The target was an NlpC/P60 family protein from Myxococcia.

Target sequence: MIPILCAAACAAPRMAARTDLAPPPTEVAPVIPVETSTAVPVTYKKEPARSRPSTGERIARRAGELVGRDSVSDIAPGYQDDCSGFVRLVYASEGIDLSRLPARSSIVQAMYIRARENGALRDGSPRPGDLVFFRNTYDRNRDGRRNDGLTHVGIVESVDDEGTVTFVHRGGSGIVRAHLNLDSPRTFRDGDETLNDVLRRKSRLSRAYLAGELFAGYASPDGLGRAAVAQARRPPRRAR

Starting minibinder sequence: MERELRALLQFLRENGITTKALIRAELQKAQDEYAAAYREYERVKNTASAQFRDQQEADLREIAMEIFLMQYTLSQ

The predicted pose of the binder on its target:
């Protein structure tokens, strides 16, 4: 059975748009057949002993400590309870301020652009603490297509020997672990091991899409720790 | 609408939902899913972030479209 995935959405802010939604014709008791991939601690690759962990390793540890919490804003009131608020909160623990972003239509896109402009985008395998970006995790532009741009962000916790990435993100039901494997991006499981969790749930109108199919890039915290490159790239203006 | 209808008809075919009785059962499932999702949305909408609400509203719109298309199919 394909679990109903609670994919967290970090869409651009917009005015509340309830007007095209209708209550059900009759009120029915909720059916909550939500099955999510329960995060299981992955086997960490043993590294040579070090006297202190790197910035990325501390970020990854902090992200893992928050797994199981329901709400980002309950942890810290100044952070929105969504995917972008989660990564901002964790990066702030290392003094990296992800609120200083270029103007763009979405906060996730703005973070990606800052990472690219700072030379922080990482080619190849990620490291603990990296940001991981995804596109098209829901129908943000309301056209039913996979053209929604960058819609989601999380934090790499670890990478195992098979190339499977465990990342932490604010999912639909809270802060949870999920998996990504770019060697087999269209594969959900290999035996007992989850390779790619669902990040865009299936519907009667669309198949499910896996993390590997929606992957958009990694960014290093080291590059993001530098001051913003240009002052002309202001934070997004607040929607009226 | 044409694309969404084709997608629905493909779903029905692939899942063996090929009679009006089976389509009515599937429609009831979708209506139950909408009611559950709507109740959860109402429960959290005043405390959830704008981005989280936007995701839930998109999910509700998709189920509503599924319901509409099944009702349309049954009317043919």
């Amino acid at each position: 059975m394909i679990p109903i995935l609670c994919a967290a959405a970090c869409a651009a802010p917009r005015m509340a748009a309830r007007t095209d939604l209708a209550p059900p014709p009759t009120e029915v008791a909720p059916v909550i057949p939500v099955e999510t991939s329960t995060a299981v601690p992955v086997t960490y690759k043993k590294e040579p002993a070090r006297s202190r962990p790197s910035t990325g390793e501390r970020i990854a540890r902090r992200a893992g400590e928050l797994v199981g919490r329901d709400s980002v804003s309950d942890i810290a009131p100044g952070y929105q309870d969504d995917c972008s608020g989660f990564v901002r909160l964790v990066y702030a623990s290392e003094g990296i301020d992800l609120s200083r972003l270029p103007a763009r239509s979405s906060i996730v896109q703005a973070m990606y652009i800052r990472a690219r402009e700072n030379g922080a985008l990482r080619d190849g395998s990620p490291r603990p603490g990296d940001l991981v970006f995804f596109r098209n995790t829901y129908d943000r532009n309301r056209d039913g297509r996979r053209n929604d741009g960058l819609t989601h962000v999380g934090i790499v916790e670890s990478v195992d020997d098979e190339g499977t990435v465990t990342f932490v993100h604010r999912g639909g039901s809270g802060i949870v672990r999920a998996h990504l494997n770019l060697d087999s991006p269209r594969t959900f499981r290999d035996g007992d091991e989850t390779l790619n969790d669902v990040l865009r749930r299936k519907s009667r109108l669309s198949r499910a899409y896996l993390a590997g199919e929606l992957f958009a890039g990694y960014a290093s915290p080291d590059g993001l720790g530098r001051a913003a490159v240009a002052q002309a790239r202001r934070p997004p203006r607040r929607a009226r | 609408m044409e694309r969404e209808l084709r997608a629905l008809l493909q779903f029905l075919r692939e899942n063996g939902i090929t009679t009006k009785a089976l389509i009515r059962a599937e429609l009831q499932k979708a209506q139950d899913e909408y009611a559950a999702a709507y109740r959860e949305y109402e429960r959290v909408k005043n405390t959830a972030s704008a981005q989280f609400r936007d995701q839930q509203e998109a999910d509700l719109r998709e189920i509503a479209m599924e319901i509409f298309l099944m009702q349309y199919t049954l009317s043919q």

All structures and binding effects described here were computed predictions, not measurements.

## Step 1: E4R/Q55R/A58L

The E4R/Q55R/A58L variant ranked lower than the starting design, which remained the parent sequence. In the binder's third helix, Gln55 and Ala58 had rested against target Tyr138. Neither larger replacement kept that contact, and as the binder shifted, its Asp54 lost a hydrogen bond to the same tyrosine. Position 4, in the first helix, only grazed target Leu205 before and after, so disruption around Tyr138 seemed the likelier cause.

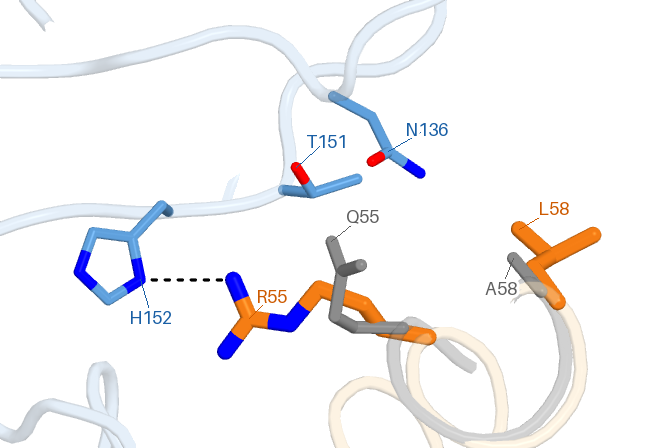
Q55R and A58L near target Asn136, Thr151 and His152, with the old binder laid onto the new pose (old side chains gray, new ones orange, target residues blue). Dashes in these pictures mark polar contacts in a single prediction; the discussion ignores those that don't recur across predictions.

## Step 2: E26R/A30I/E33Q

Three replacements in the second helix, E26R/A30I/E33Q, were predicted to be severely damaging. Binder Glu26 and Glu33 had both formed salt bridges with target Arg204, while Ala30 lightly touched it. The variant could not be placed reliably on the target. Reversing one charge, removing another and adding bulk between them plausibly spoiled an acidic site suited to arginine.

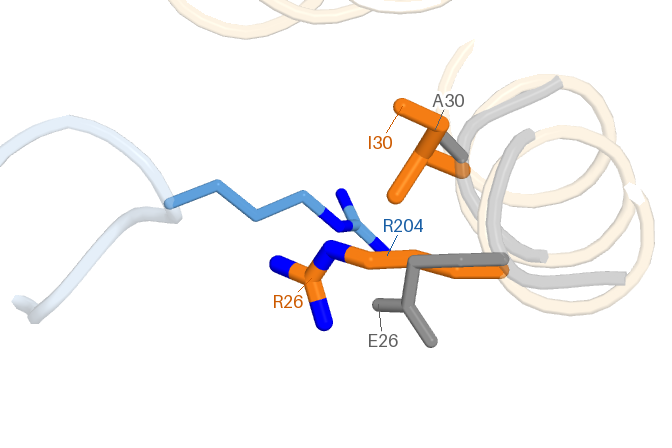
E26R and A30I beside target Arg204, with the variant laid onto the parent's pose.

## Step 3: K29W

On its own, K29W ranked far below the parent sequence. Binder Lys29, in the second helix, had made only marginal contact with target Arg204, yet tryptophan there left no dependable model of the complex. A rigid indole may have crowded the site, but the old contact did not explain so large a loss.

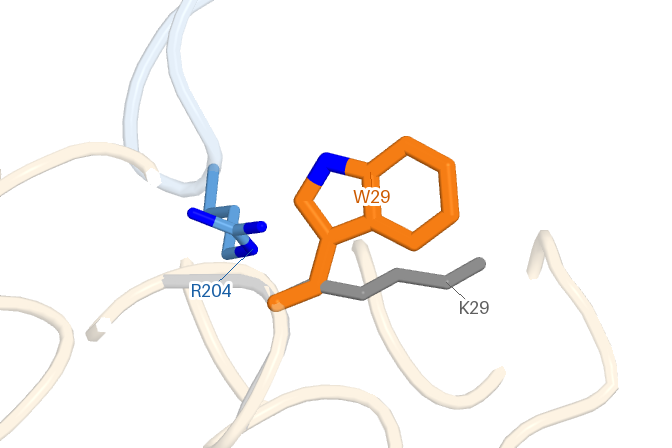
K29W near target Arg204, with the variant superimposed on the parent's pose.

## Step 4: E66L

The E66L variant was predicted to bind far more weakly. From the third helix, binder Glu66 had formed a salt bridge with target Arg204, hydrogen-bonded to its backbone, and lain against both it and Leu205. With leucine, no convincing binding arrangement emerged. Leucine offers nonpolar surface but neither charge nor a side-chain hydrogen bond, which suggested that the carboxylate was what mattered.

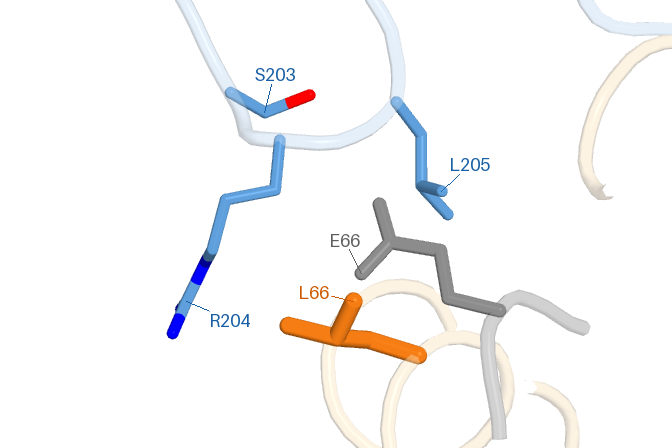
E66L beside target Ser203, Arg204 and Leu205.

## Step 5: F11V/Q51L/E57R

Combining F11V/Q51L/E57R gave a worse ranking. In the binder's third helix, Leu51 settled against target Ser106, Val108, Tyr138, Arg140 and Thr151, where glutamine had made only faint contacts nearby, and Arg57 reached target Leu21. In the first helix, however, the smaller Val11 kept little of phenylalanine's contact with target Arg204, and binder Ala7 and Met65 left target Leu205. Those losses may have outweighed the new packing.

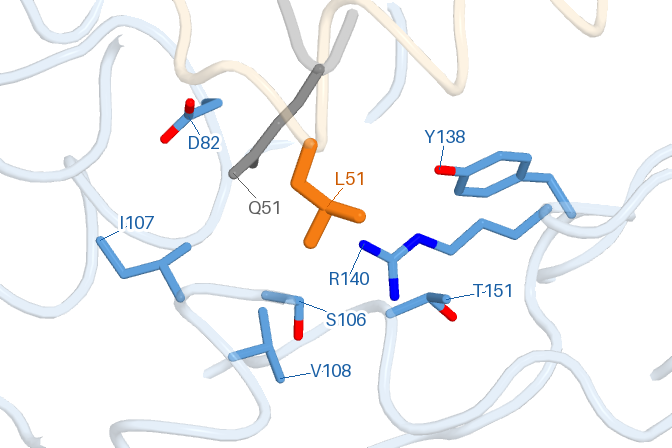
Q51L among target residues including Ser106, Val108, Tyr138, Arg140 and Thr151.

## Step 6: D54G

D54G was predicted to be tolerated, ranking about level with the parent sequence, and was not carried forward. Glycine removed the hydrogen bond from this third-helix position to target Tyr138. In the shifted complex, binder Glu62 and Glu66 gained salt bridges to target Arg201. Either the hydrogen bond contributed little or the new pairings offset its loss.

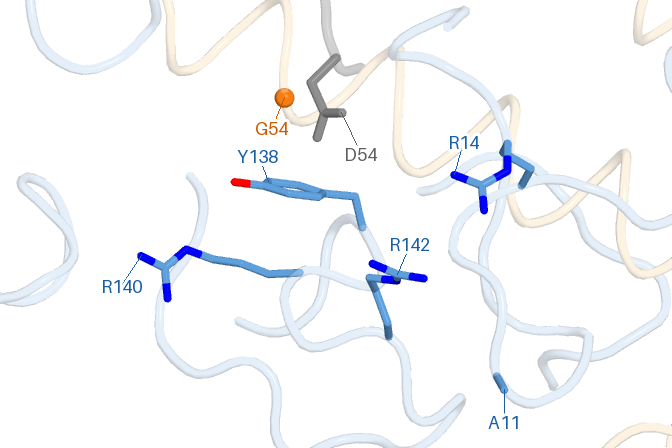
D54G near target Tyr138, Arg140 and Arg142.

## Step 7: K29W/E42Q/D54W

The K29W/E42Q/D54W variant ranked far worse. Neutralizing binder Glu42, in the second helix, removed a salt bridge to target Arg18, and Trp54 exchanged the hydrogen bond to target Tyr138 for glancing contacts. Trp29, like lysine, only brushed target Arg204. Since K29W had been very damaging alone, it was a likely contributor, although the other losses could have added to it.

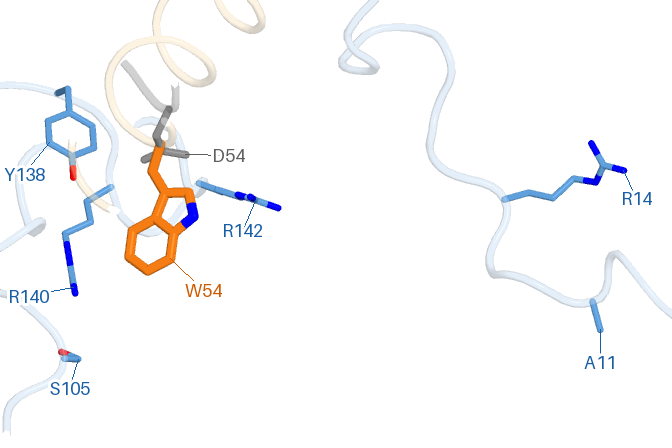
D54W near target Ser105, Tyr138, Arg140 and Arg142.

## Step 8: E26Y/Q51M/E57L

Much weaker binding was predicted for E26Y/Q51M/E57L, and the binder's position became uncertain. Its Gln51 and Glu57 had contributed little or no contact, whereas Glu26 had paired with target Arg204. Losing that negative charge to tyrosine was the simplest explanation, consistent with step 2, though neither step isolated it.

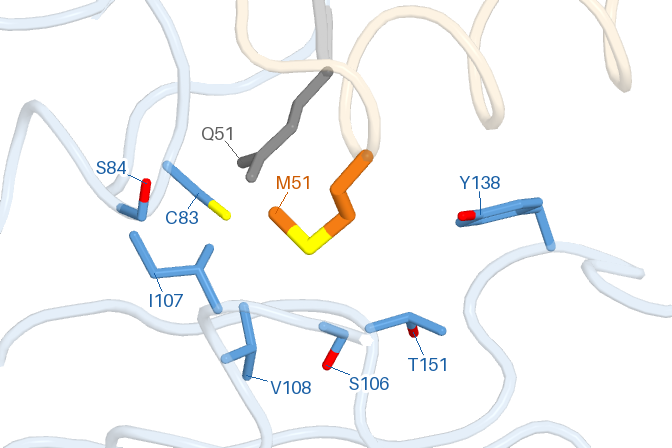
Q51M near target Cys83, Ser84, Ile107 and Tyr138.

## Step 9: E42D/Q55I/E66W

E42D/Q55I/E66W ranked far lower and yielded no trustworthy complex. Binder position 42 kept its charge but had less reach toward target Arg18, and isoleucine replaced the glutamine lying on target Tyr138. Tryptophan at position 66 removed the carboxylate that had held target Arg204. Given step 4, that loss alone might have sufficed.

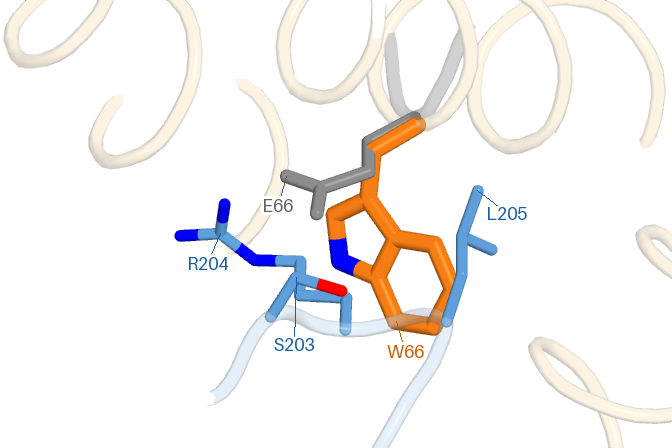
E66W beside target Ser203, Arg204 and Leu205, with the variant laid onto the parent's pose.

## Step 10: A7I/E26K/L69F

The replacements A7I/E26K/L69F were predicted to be highly damaging, leaving no credible placement on the target. Binder Ala7 had sat against target Leu205, with third-helix Leu69 at the edge of that contact, so enlarging both may have caused crowding. Lys26 also put a positive charge where glutamate had attracted target Arg204, making repulsion another plausible cause.

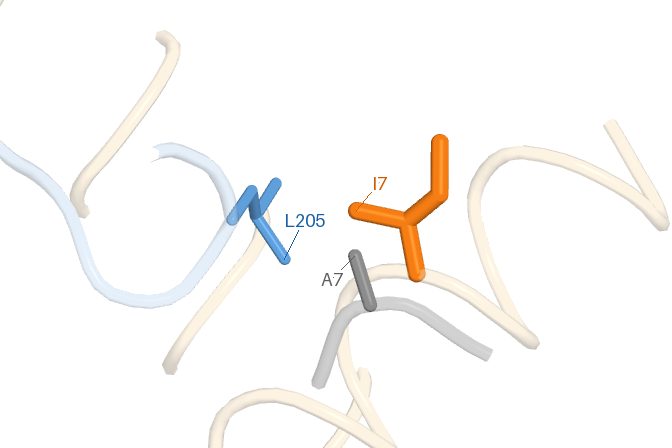
A7I beside target Leu205, with the variant superimposed on the parent's pose.

## Step 11: F11W

F11W was predicted to bind more tightly and became the parent sequence. Like phenylalanine, binder Trp11 lay against target Arg204, and aromatic rings are favorable partners for arginine. The binder also shifted: its Glu14 and Glu62 gained salt bridges to target Arg207 and Arg200, respectively, and its Arg3 packed against target Arg145. The benefit could have come from the broader ring, the repositioning or both.

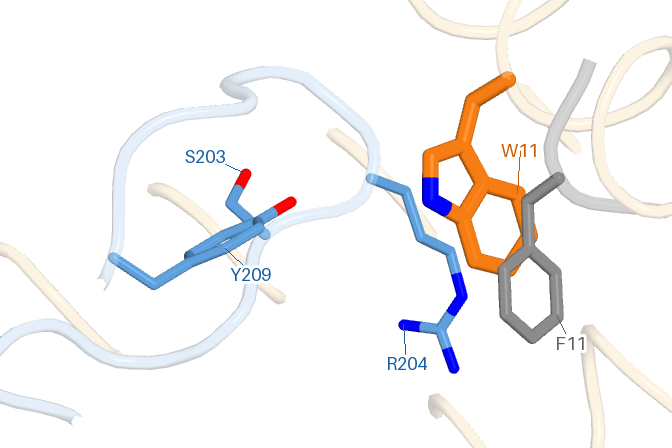
F11W near target Ser203, Arg204 and Tyr209.

## Step 12: A48S

Adding A48S to the new parent sequence lowered the ranking. Neither side chain, in the loop between the binder's second and third helices, made lasting contact with the target. Binder Arg3 nevertheless lost its hydrogen bond to the backbone of target Asp143 and its packing against Arg145. The effect appeared indirect, and local contacts did not explain it.

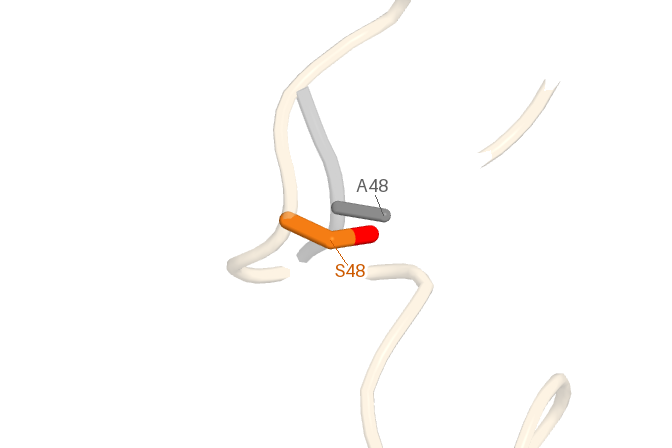
A48S, with no target residue close enough to be drawn.

## Step 13: R39A

R39A left the ranking essentially unchanged and was not retained. Binder Arg39, in the second helix, had leaned against target Glu27, whereas alanine made no persistent contact. That interaction therefore seemed dispensable.

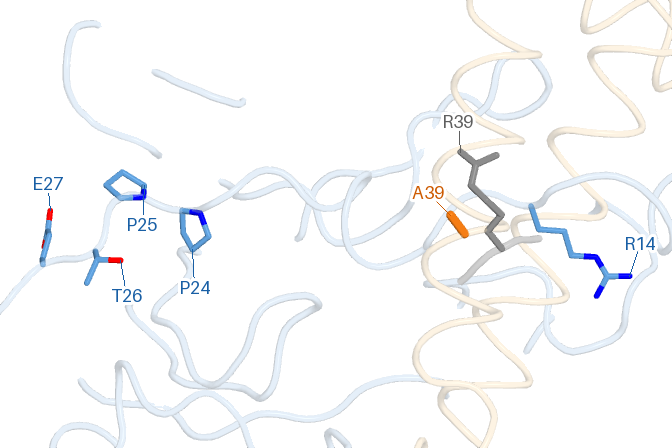
R39A near target Pro24, Pro25, Thr26 and Glu27.

## Step 14: W11F/A48S/Q56A

W11F/A48S/Q56A ranked higher and was adopted as the parent sequence. The restored binder Phe11 still met target Arg204, while loop position 48 and third-helix position 56 stayed out of steady contact. Their neighbors rearranged: binder Ser49 left target Gln80 and Asp82 to hydrogen-bond with the Asp81 backbone, and binder Gln51 gained packing and a backbone hydrogen bond at target Cys83.

This combination undid a favorable replacement and included one that had been unfavorable alone. Helix-favoring Ala56 may have helped, but it was never tested separately, and the replacements may have depended on one another.

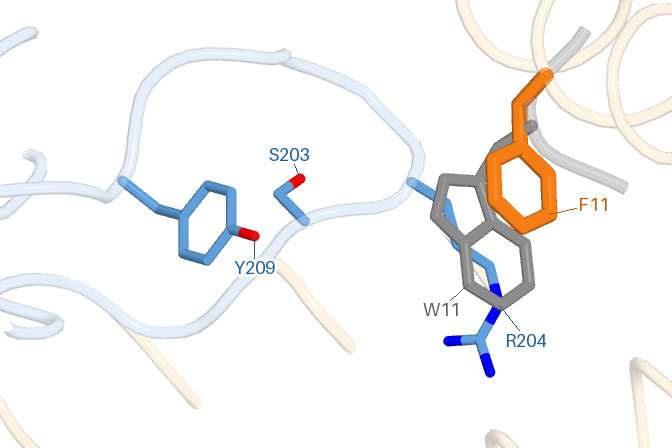
W11F near target Ser203, Arg204 and Tyr209.

## Step 15: R39A/R61E/M70L

The R39A/R61E/M70L variant was predicted to bind more weakly. In the third helix, binder Arg61 had packed against target Arg142 despite their like charges, and Glu61 turned this into a salt bridge. Positions 39 and 70 made little or no contact either way.

Elsewhere, the binder gained hydrogen bonds to target Thr151 and Tyr138, but its Glu33, Gln51 and Phe52 lost contacts with target Arg201, His152 and Gly172, respectively. A sensible local charge pairing apparently did not compensate for the wider rearrangement.

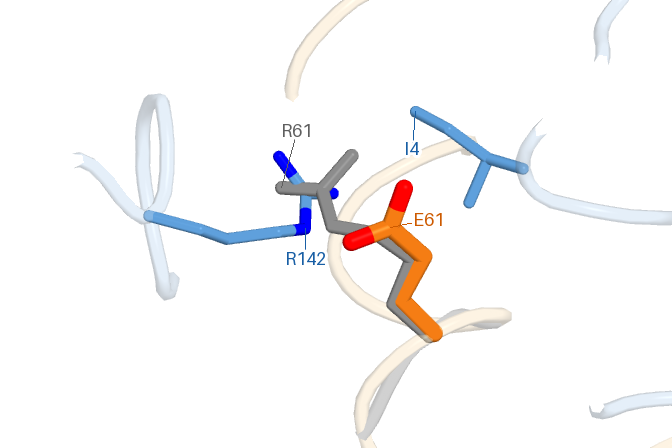
R61E near target Ile4 and Arg142, with the old binder laid onto the new pose.

## Step 16: E4L/R43H/Q55Y

E4L/R43H/Q55Y ranked worse than the parent sequence. Binder Tyr55 kept the contact with target Tyr138 and added a hydrogen bond to His152, but binder Gln51 lost its own bond to that histidine. Leu4 touched target Leu205 more loosely than glutamate had, and second-helix His43 lost arginine's slight contact with target Gly172. The new hydrogen bond thus looked like an exchange, accompanied by poorer packing.

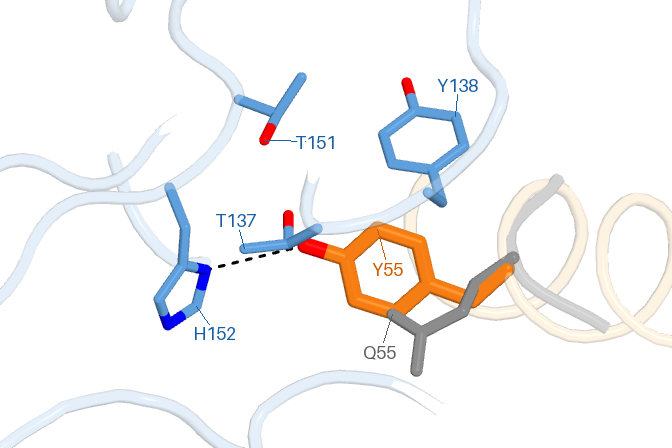
Q55Y near target Tyr138 and His152, with the old binder laid onto the new pose.

## Step 17: I23V/Y34E/T47H

I23V/Y34E/T47H was predicted to be advantageous and was kept. In the binder's loop, Thr47 had lacked a stable partner, whereas His47 packed against target Asp81 and hydrogen-bonded to it. Binder Ser49 moved from target Asp81 to Asp82, and binder Arg43 gained a hydrogen bond to the target Gly172 backbone. Second-helix positions 23 and 34 had no sustained target contact before or after. A hydrogen-bond donor facing an acidic loop offered the most direct explanation, although His47 was not tested alone.

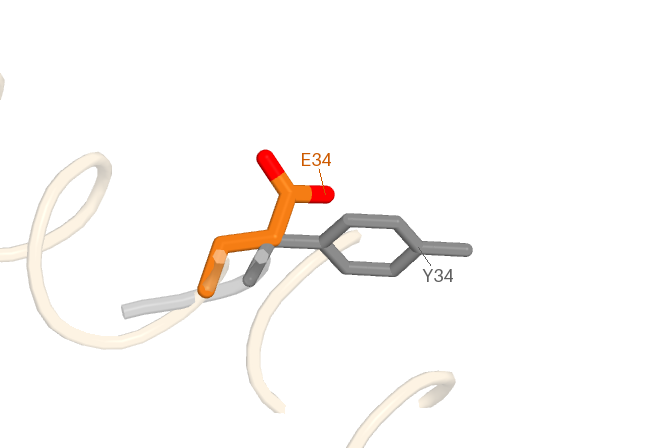
Y34E, with no target residue near enough to be shown.

## The final design

The variant from step 17 was the best overall and ranked far higher than the start, from which it differed by I23V/Y34E/T47H/A48S/Q56A. Its interface was predicted with confidence.

Final sequence: MERELRALLQFLRENGITTKALVRAELQKAQDEEAAAYREYERVKNHSSAQFRDQAEADLREIAMEIFLMQYTLSQ

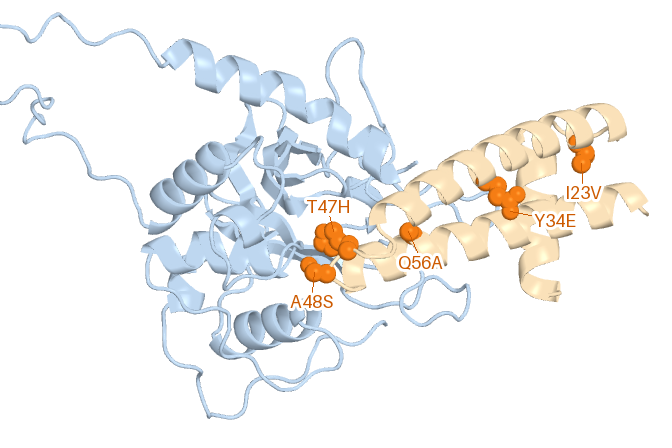
The whole final complex, with the target pale blue, the binder pale orange and side chains that differ from the start as orange spheres.

## What the predictions favored

Above all, the predictions favored acidic side chains facing the target's basic loop from Arg200 to Arg207. Binder Glu26, Glu33 and Glu66 converged on Arg204, with Glu62 pairing with Arg200 and Arg201, and Glu14 with Arg207. The evidence was most direct for Glu66. An aromatic ring at binder position 11 suited Arg204, while nonpolar Ala7, Leu8, Met65 and Leu69 gathered around target Leu205.

At a second patch, the best design offered hydrogen-bonding side chains: binder His47, Ser49 and Gln51 met target Asp81, Asp82, Cys83 and His152. Nearby, binder Phe52 lay across target Arg170 to Gly172, and binder Asp54 and Gln55 rested on target Tyr138.

The rankings argued against removing or reversing the negative charges around target Arg204 and against tryptophan at binder position 29. Less certainly, they disfavored a small side chain at position 11 or added bulk at positions 7, 55 and 58. A new salt bridge or hydrogen bond did not ensure a higher ranking when contacts elsewhere were lost.